# Substitutions in a minibinder against an archaeal TrmB domain protein

The target is a transcription regulator TrmB N-terminal domain-containing protein from a Thermoprotei archaeon.

Target sequence: MGEKSMTIPTDENKNKRDIDKLQLIKCIYNLNDLDIKVYKALTELRGATVKELAEKLNYSRSSIQKSLYKLISHKLVERKKILGKRNYKYLYYPLPFTISPEIKKAAKEILGIEL

Starting minibinder, 72 residues: SAEARRRRIRRLERTKREIRRKYARERRNILRAGRREGLSREEVERRLRELGFKEMVEIFKVNFQILVVENQ

Structure prediction before any mutation:
Amino acid sequence: MGEKSMTIPTDENKNKRDIDKLQLIKCIYNLNDLDIKVYKALTELRGATVKELAEKLNYSRSSIQKSLYKLISHKLVERKKILGKRNYKYLYYPLPFTISPEIKKAAKEILGIEL
Amino acid sequence: SAEARRRRIRRLERTKREIRRKYARERRNILRAGRREGLSREEVERRLRELGFKEMVEIFKVNFQILVVENQ
């Protein structure tokens, strides 16, 4: 029952409609611009704290945290507790974009896009 | 024109709000039915997950239409 194809190719090679991967993620998960900036920054940094994201993006820690919770709820980001010498911190890591079979079918049938 | 494009986007944003309201009602209906019928927590959660995927698909369609209009 091997219907599963290869991993998703890079957005630069993907399609006739010139949709990049981040725009696709934004549409699927109903994200705002800050959410995408946070996800992109995590991908570039290969993981980060709230402080690092807030400083890099010039947003409040509160706004960054809100965005991180949304991304975690969609399984786009995970959090790990890292113990330091006298305290701990959370590091946030991007997760691979995962598309449910239902979303793949909808994209193909409704939008003409093969995901 | 820019004005026509803005009007189309406003209509699409209104459609998204209506979709969210529809699914909010359906979520409440599932919770009410679960209490009335004594459904297990697992069955209620299953129904809510299924509904959530349906909402996601409908919202995705609208967001894609907005993206297309924005790039016209």
């Amino acid at each position: 029952m091997g219907e599963k194809s290869m991993t998703i190719p890079t957005d630069e090679n993907k399609n006739k409609r010139d949709i990049d991967k981040l725009q696709l993620i934004k549409c699927i998960y109903n994200l705002n611009d800050l959410d995408i900036k946070v996800y992109k920054a995590l991908t570039e940094l290969r993981g980060a704290t709230v402080k690092e994201l807030a400083e890099k993006l010039n947003y409040s820690r509160s706004s960054i945290q809100k965005s991180l919770y949304k991304l975690i709820s969609h399984k786009l980001v995970e959090r790990k507790k890292i113990l330091g010498k006298r305290n701990y911190k959370y590091l946030y890591y991007p997760l691979p974009f995962t598309i449910s079979p239902e979303i793949k079918k909808a994209a193909k049938e409704i939008l003409g896009i093969e995901l | 024109s820019a004005e026509a494009r803005r009007r189309r986007i406003r209509r699409l944003e209104r459609t998204k709000r209506e979709i969210r309201r529809k699914y909010a009602r359906e979520r409440r209906n599932i919770l009410r039915a679960g209490r009335r019928e004594g459904l297990s927590r697992e069955e209620v959660e299953r129904r809510l997950r299924e509904l959530g995927f349906k909402e996601m698909v409908e919202i995705f369609k609208v967001n894609f239409q907005i993206l297309v209009v924005e790039n016209q």

The site is a largely hydrophobic, helical surface formed by target residues 23 to 30 and 102 to 115. The binder's second helix lies across it, presenting F53, M56, V57, I59, F60, K61, N63, F64 and L67, while K16 reaches over from the first helix. All structures and binding effects here are predictions from modelled interfaces, not measurements. Each mutant is made from the best design so far, called the parent sequence, and replaces it only by ranking higher.

## 1. Position 64

Scoring of F to V at position 64 places it about level with the parent sequence in predicted binding. The binder's phenylalanine rests against target I19, L111 and I113, whereas the smaller valine reaches only L111. The ring appears dispensable here.

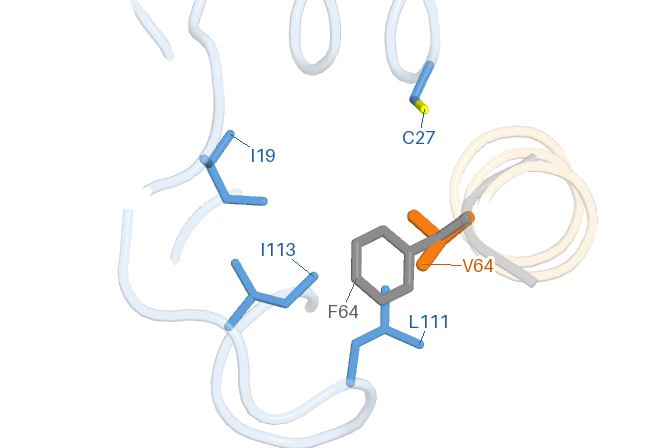
F to V at position 64, with the old side chain gray, the new one orange and target I19, C27, L111 and I113 blue. Each close-up shows one of several predicted models, with close polar atoms joined by dashes; a bond that most other predictions lack is treated as absent in the text.

## 2. Positions 61 and 64

Carrying K to S at position 61 and F to L at position 64, the binder is predicted to bind much like the parent sequence. Serine keeps lysine's contact with target I110. The binder shifts, and leucine retains target L111 while trading I19 and I113 for C27 and A107, apparently an even exchange.

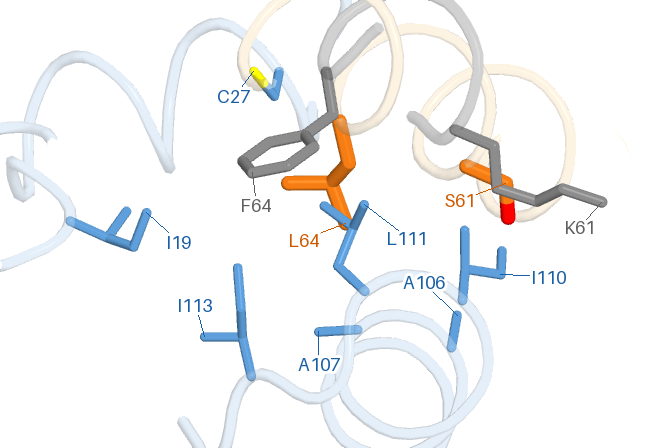
K to S at position 61 and F to L at position 64, with target C27, A107, I110 and L111.

## 3. Positions 60, 64 and 67

With F to L at position 60, F to I at position 64 and L to Y at position 67, the binder is expected to attach far less firmly. In the parent sequence, F60 nestles among target L24, C27, I28, A107 and L111, bridging both halves of the site. The mutant cannot be placed reliably, and the three substitutions cannot be judged separately.

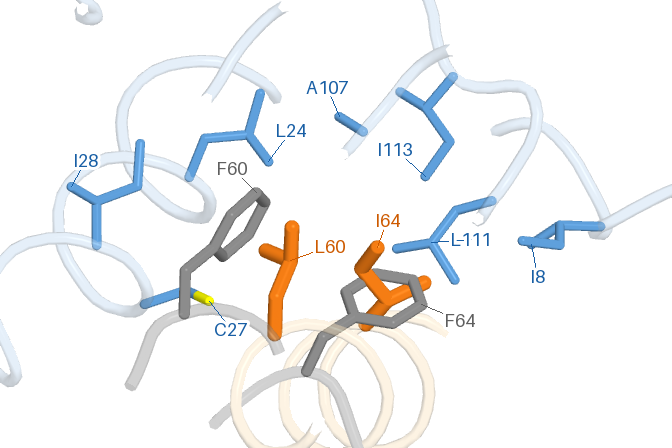
F to L at position 60 and F to I at position 64, with target L24, I28, A107 and L111.

## 4. Positions 53, 54 and 64

Against the parent sequence, combining F to Y at position 53, K to N at position 54 and F to V at position 64 loses on predicted binding. The binder's ring at 53 moves from target E102 to S100, residue 54 still makes no lasting contact, and valine meets target I110 and L111. Since valine alone is neutral, the other substitutions probably contribute to the loss.

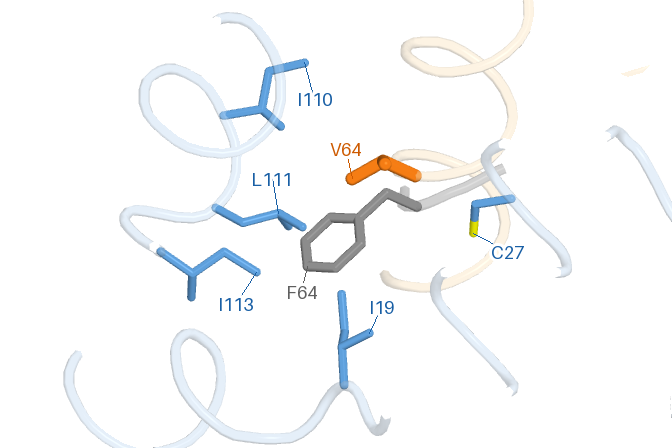
F to V at position 64, with target I19, I110, L111 and I113.

## 5. Positions 61, 63 and 64

In brief, the prediction for K to L at position 61, N to H at position 63 and F to M at position 64 is far worse. The binder's N63 hydrogen-bonds to target N30 and the backbone of C27. Bulkier histidine may not reproduce that geometry, though no dependable bound structure emerges to confirm this.

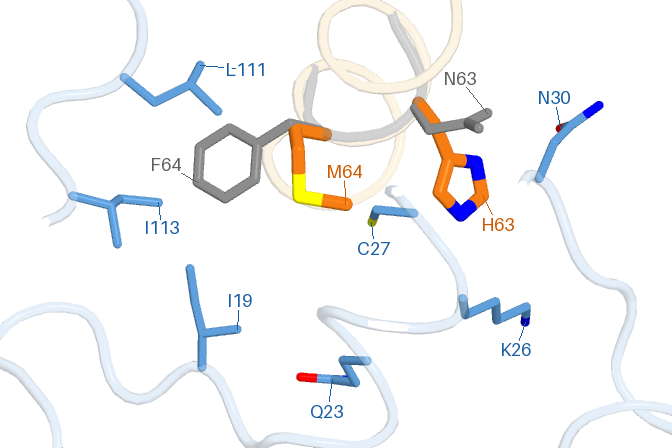
N to H at position 63 and F to M at position 64, overlaid on the parent pose, with target C27, N30 and L111.

## 6. Positions 16, 54 and 63

Scoring of K to T at position 16, K to R at position 54 and N to D at position 63 puts predicted binding far below the parent sequence. Both binder residues that hydrogen-bond to target N30 are replaced, and the mutant finds no convincing placement. Aspartate has asparagine's shape but lacks its donor group, which may cost the bond to the target backbone.

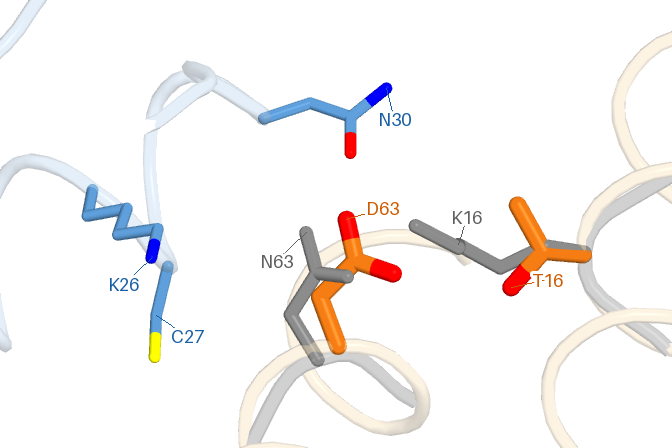
K to T at position 16 and N to D at position 63, overlaid on the parent pose, with target K26, C27 and N30.

## 7. Positions 61 and 63

Carrying K to Q at position 61 and N to T at position 63, the binder is predicted to bind far worse than the parent sequence. Its position on the target becomes uncertain. Because position 61 accepts serine in mutant 2, suspicion falls on threonine, which may be too short for asparagine's hydrogen bonds.

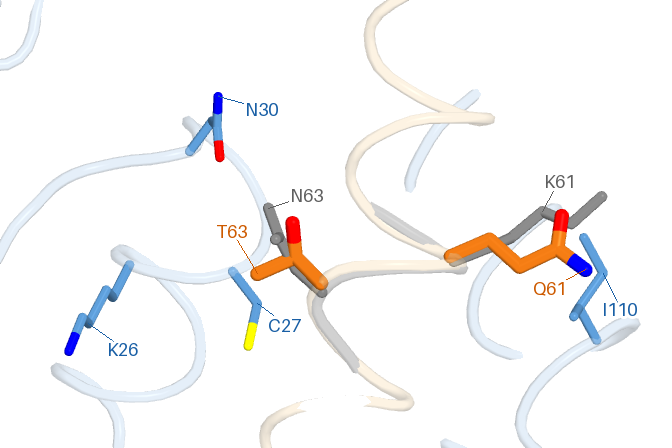
K to Q at position 61 and N to T at position 63, overlaid on the parent pose, with target C27, N30 and I110.

## 8. Positions 60 and 64

With F to L at position 60 and F to V at position 64, the binder is expected to attach far less firmly. No well-defined complex results. Valine alone is neutral, so the difference lies with leucine, which probably cannot span the hydrophobic pocket that F60 fills, at least when its neighbour also shrinks.

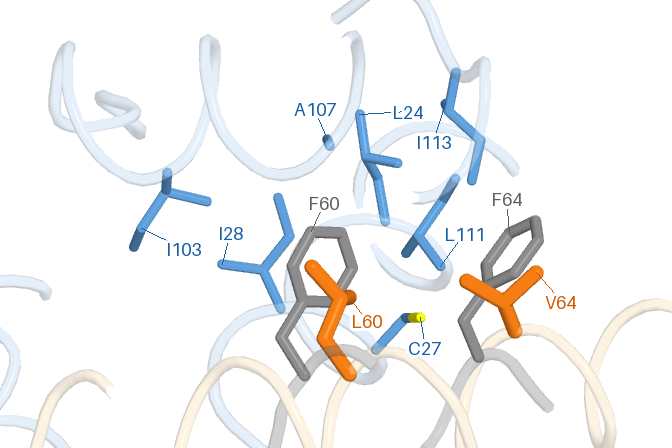
F to L at position 60 and F to V at position 64, with target L24, I28, A107 and L111.

## 9. Position 61

Against the parent sequence, K to E at position 61 wins on predicted binding. The side chain moves from target I110 to L111, which the binder's F64 stops touching. The charge reverses, but no salt bridge appears, so the contacts do not readily explain the gain. E61 enters the parent sequence.

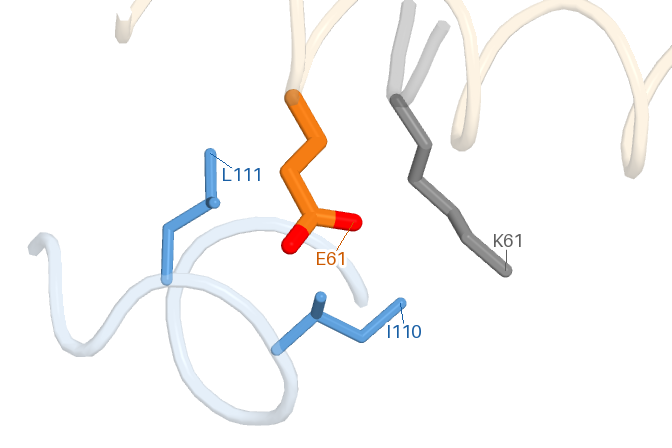
K to E at position 61, with target I110 and L111.

## 10. Position 56

In a word, the prediction for M to L at position 56 is neutral. Both side chains lie against target I103, as suits hydrophobic residues of similar size. Changes elsewhere, including a new salt bridge from binder R8 to target D11, bring no net benefit, and methionine stays.

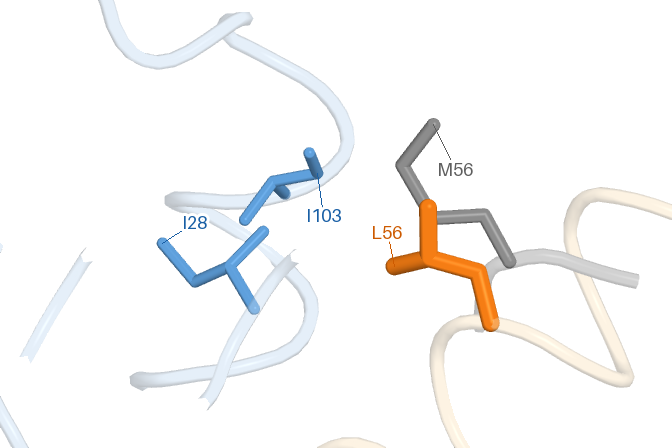
M to L at position 56, with target I28 and I103.

## 11. Positions 60, 61 and 71

Scoring of F to M at position 60, E to R at position 61 and N to A at position 71 leaves predicted binding about level with the parent sequence. Methionine reaches target I28, I103 and A107, while the binder's F64 takes over target L24 and C27. Arginine keeps target L111, and alanine gives up a glancing contact with target M6. A long, flexible side chain at 60 may suffice when a neighbouring ring helps fill the pocket.

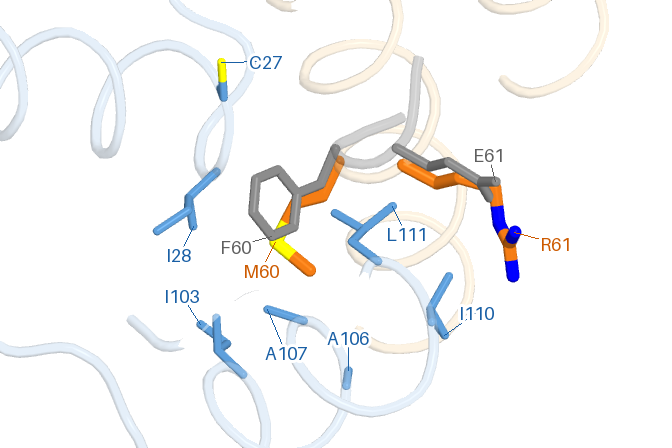
F to M at position 60 and E to R at position 61, with target I28, I103, A107 and L111.

## 12. Positions 60 and 64

Carrying F to L at position 60 and F to V at position 64, now alongside E61, the binder is predicted to bind far worse than the parent sequence. As in mutant 8, no trustworthy complex emerges. Glutamate evidently cannot offset the loss of both rings.

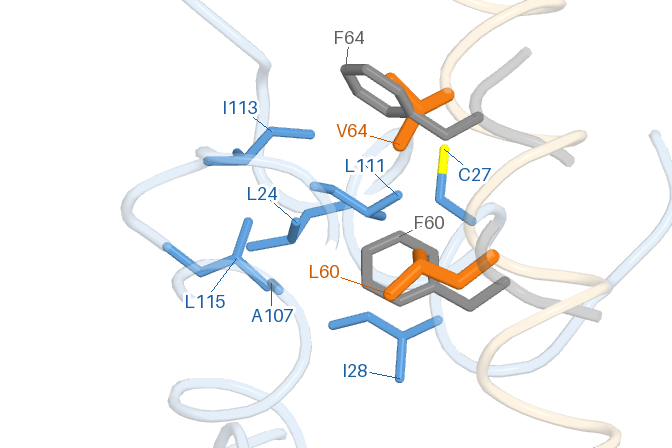
F to L at position 60 and F to V at position 64, with target I28, L111, I113 and L115.

## 13. Position 67

With L to V at position 67, the binder is expected to attach less firmly. Leucine leans on target C27, whereas valine touches the polar Q23 instead. Shorter reach probably explains the loss, and valine's weaker preference for helices may add to it.

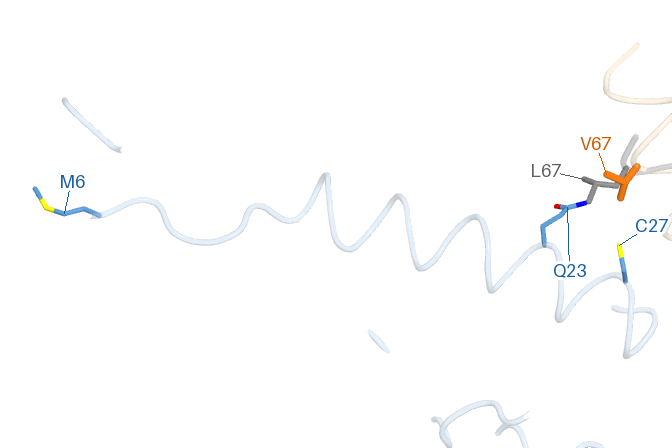
L to V at position 67, with target M6, Q23 and C27.

## 14. Positions 60, 61 and 67

Against the parent sequence, combining F to V at position 60, E to Y at position 61 and L to I at position 67 loses heavily on predicted binding. The bound arrangement is too uncertain to read. Valine plausibly underfills the central pocket, but the favorable E61 and L67 are also gone.

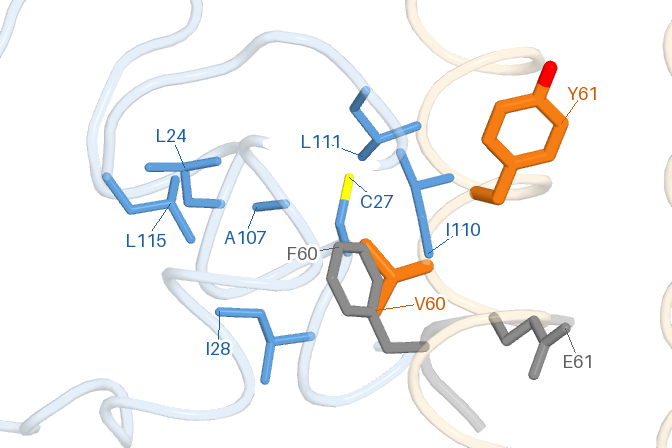
F to V at position 60 and E to Y at position 61, with target L24, I28, I110 and L111.

## 15. Positions 13 and 64

In a word, the prediction for E to R at position 13 with F to W at position 64 is better. Binder residue 13, on the first helix, has no persistent target contact before or after. Tryptophan, like phenylalanine, lies against target I113. Its larger ring may bury more surface, but the contacts do not show which substitution helps. Both join the parent sequence.

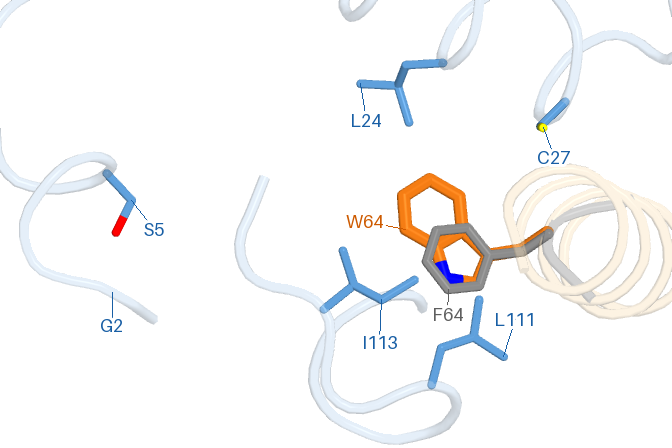
F to W at position 64, with target L24, C27, L111 and I113.

## 16. Positions 59, 60 and 63

Scoring of I to K at position 59, F to M at position 60 and N to D at position 63 puts predicted binding far below the parent sequence. Two binder residues that touch target N30 become charged, and the mutant has no reliable placement. Methionine is tolerated in mutant 11, so lost hydrogen bonds at 63 are a likelier cause, though lysine may contribute.

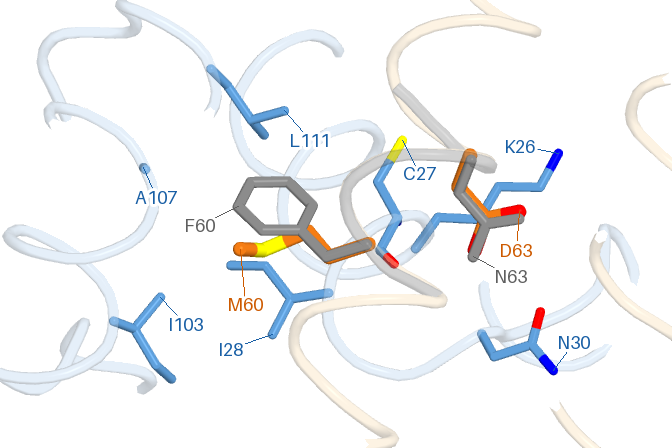
F to M at position 60 and N to D at position 63, overlaid on the parent pose, with target C27, I28 and N30.

## 17. Positions 16 and 56

Carrying K to Q at position 16 and M to Q at position 56, the binder is predicted to bind worse than the parent sequence. Its Q16 preserves the hydrogen bond to target N30. Its Q56 keeps target I103 and adds I28, but burying a polar amide against these isoleucines may cost more than the added contact returns.

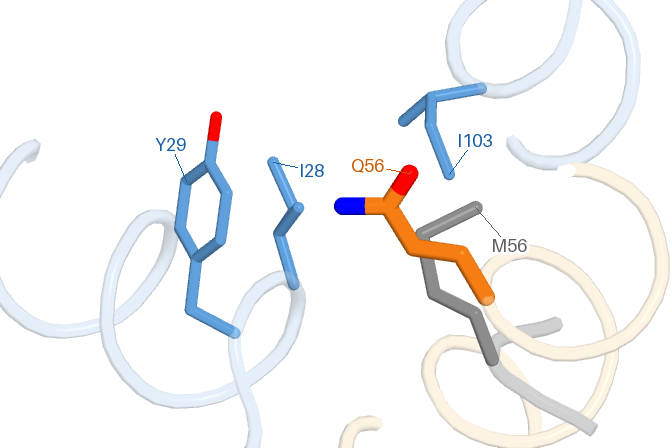
M to Q at position 56, with target I28, Y29 and I103.

## 18. Positions 20, 56 and 58

With R to Q at position 20, M to L at position 56 and E to K at position 58, the binder is expected to attach more firmly. Leucine keeps target I103 and adds Y29, while binder F53 gains target I103 and binder F60 gains target L115. Residue 20 still only grazes target N30, and residue 58 has no steady partner. Leucine alone is neutral in mutant 10, so credit belongs to the combination, and all three are kept.

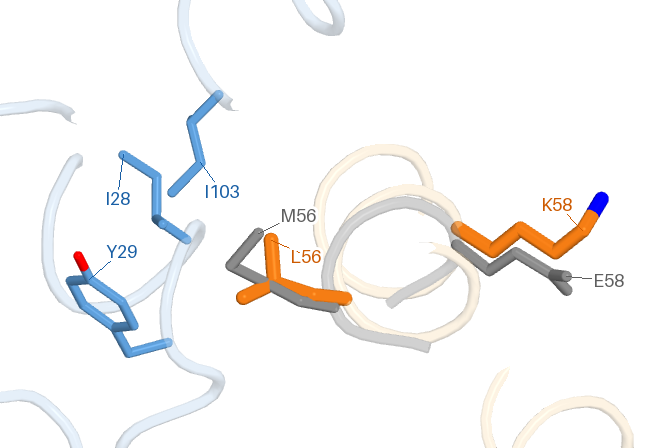
M to L at position 56 and E to K at position 58, with target I28, Y29 and I103.

## The resulting design

Mutant 18 is the best design overall, with a confidently modelled interface and predicted binding far better than at the start. It carries the new residues R13, Q20, L56, K58, E61 and W64.

Final sequence: SAEARRRRIRRLRRTKREIQRKYARERRNILRAGRREGLSREEVERRLRELGFKELVKIFEVNWQILVVENQ

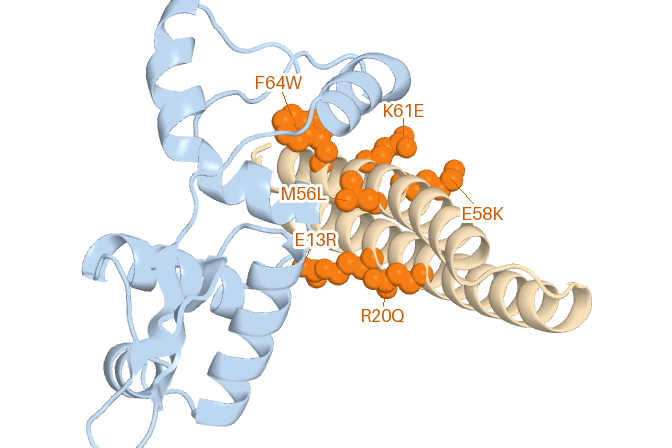
The final complex, with the target pale blue, the binder pale orange and side chains that differ from the start as orange spheres.

## What this target wants from a binder

The predictions favor a hydrophobic helical face built around binder positions 60 and 63. Position 60 needs a large hydrophobic side chain to bridge the site near target I28 and L111. Phenylalanine serves and methionine can be tolerated, but every mutant with leucine or valine there fares far worse. Position 63 favors asparagine, hydrogen-bonded to target N30 and the C27 backbone. Histidine, aspartate and threonine are best avoided, although each is tested only alongside other substitutions.

Around this core, the predictions favor leucine or methionine over glutamine at binder position 56, leucine over valine at 67, and glutamate over lysine at 61. Position 64 accepts several hydrophobic sizes while F60 is present, with tryptophan in the best design. Avoid shrinking 60 and 64 together.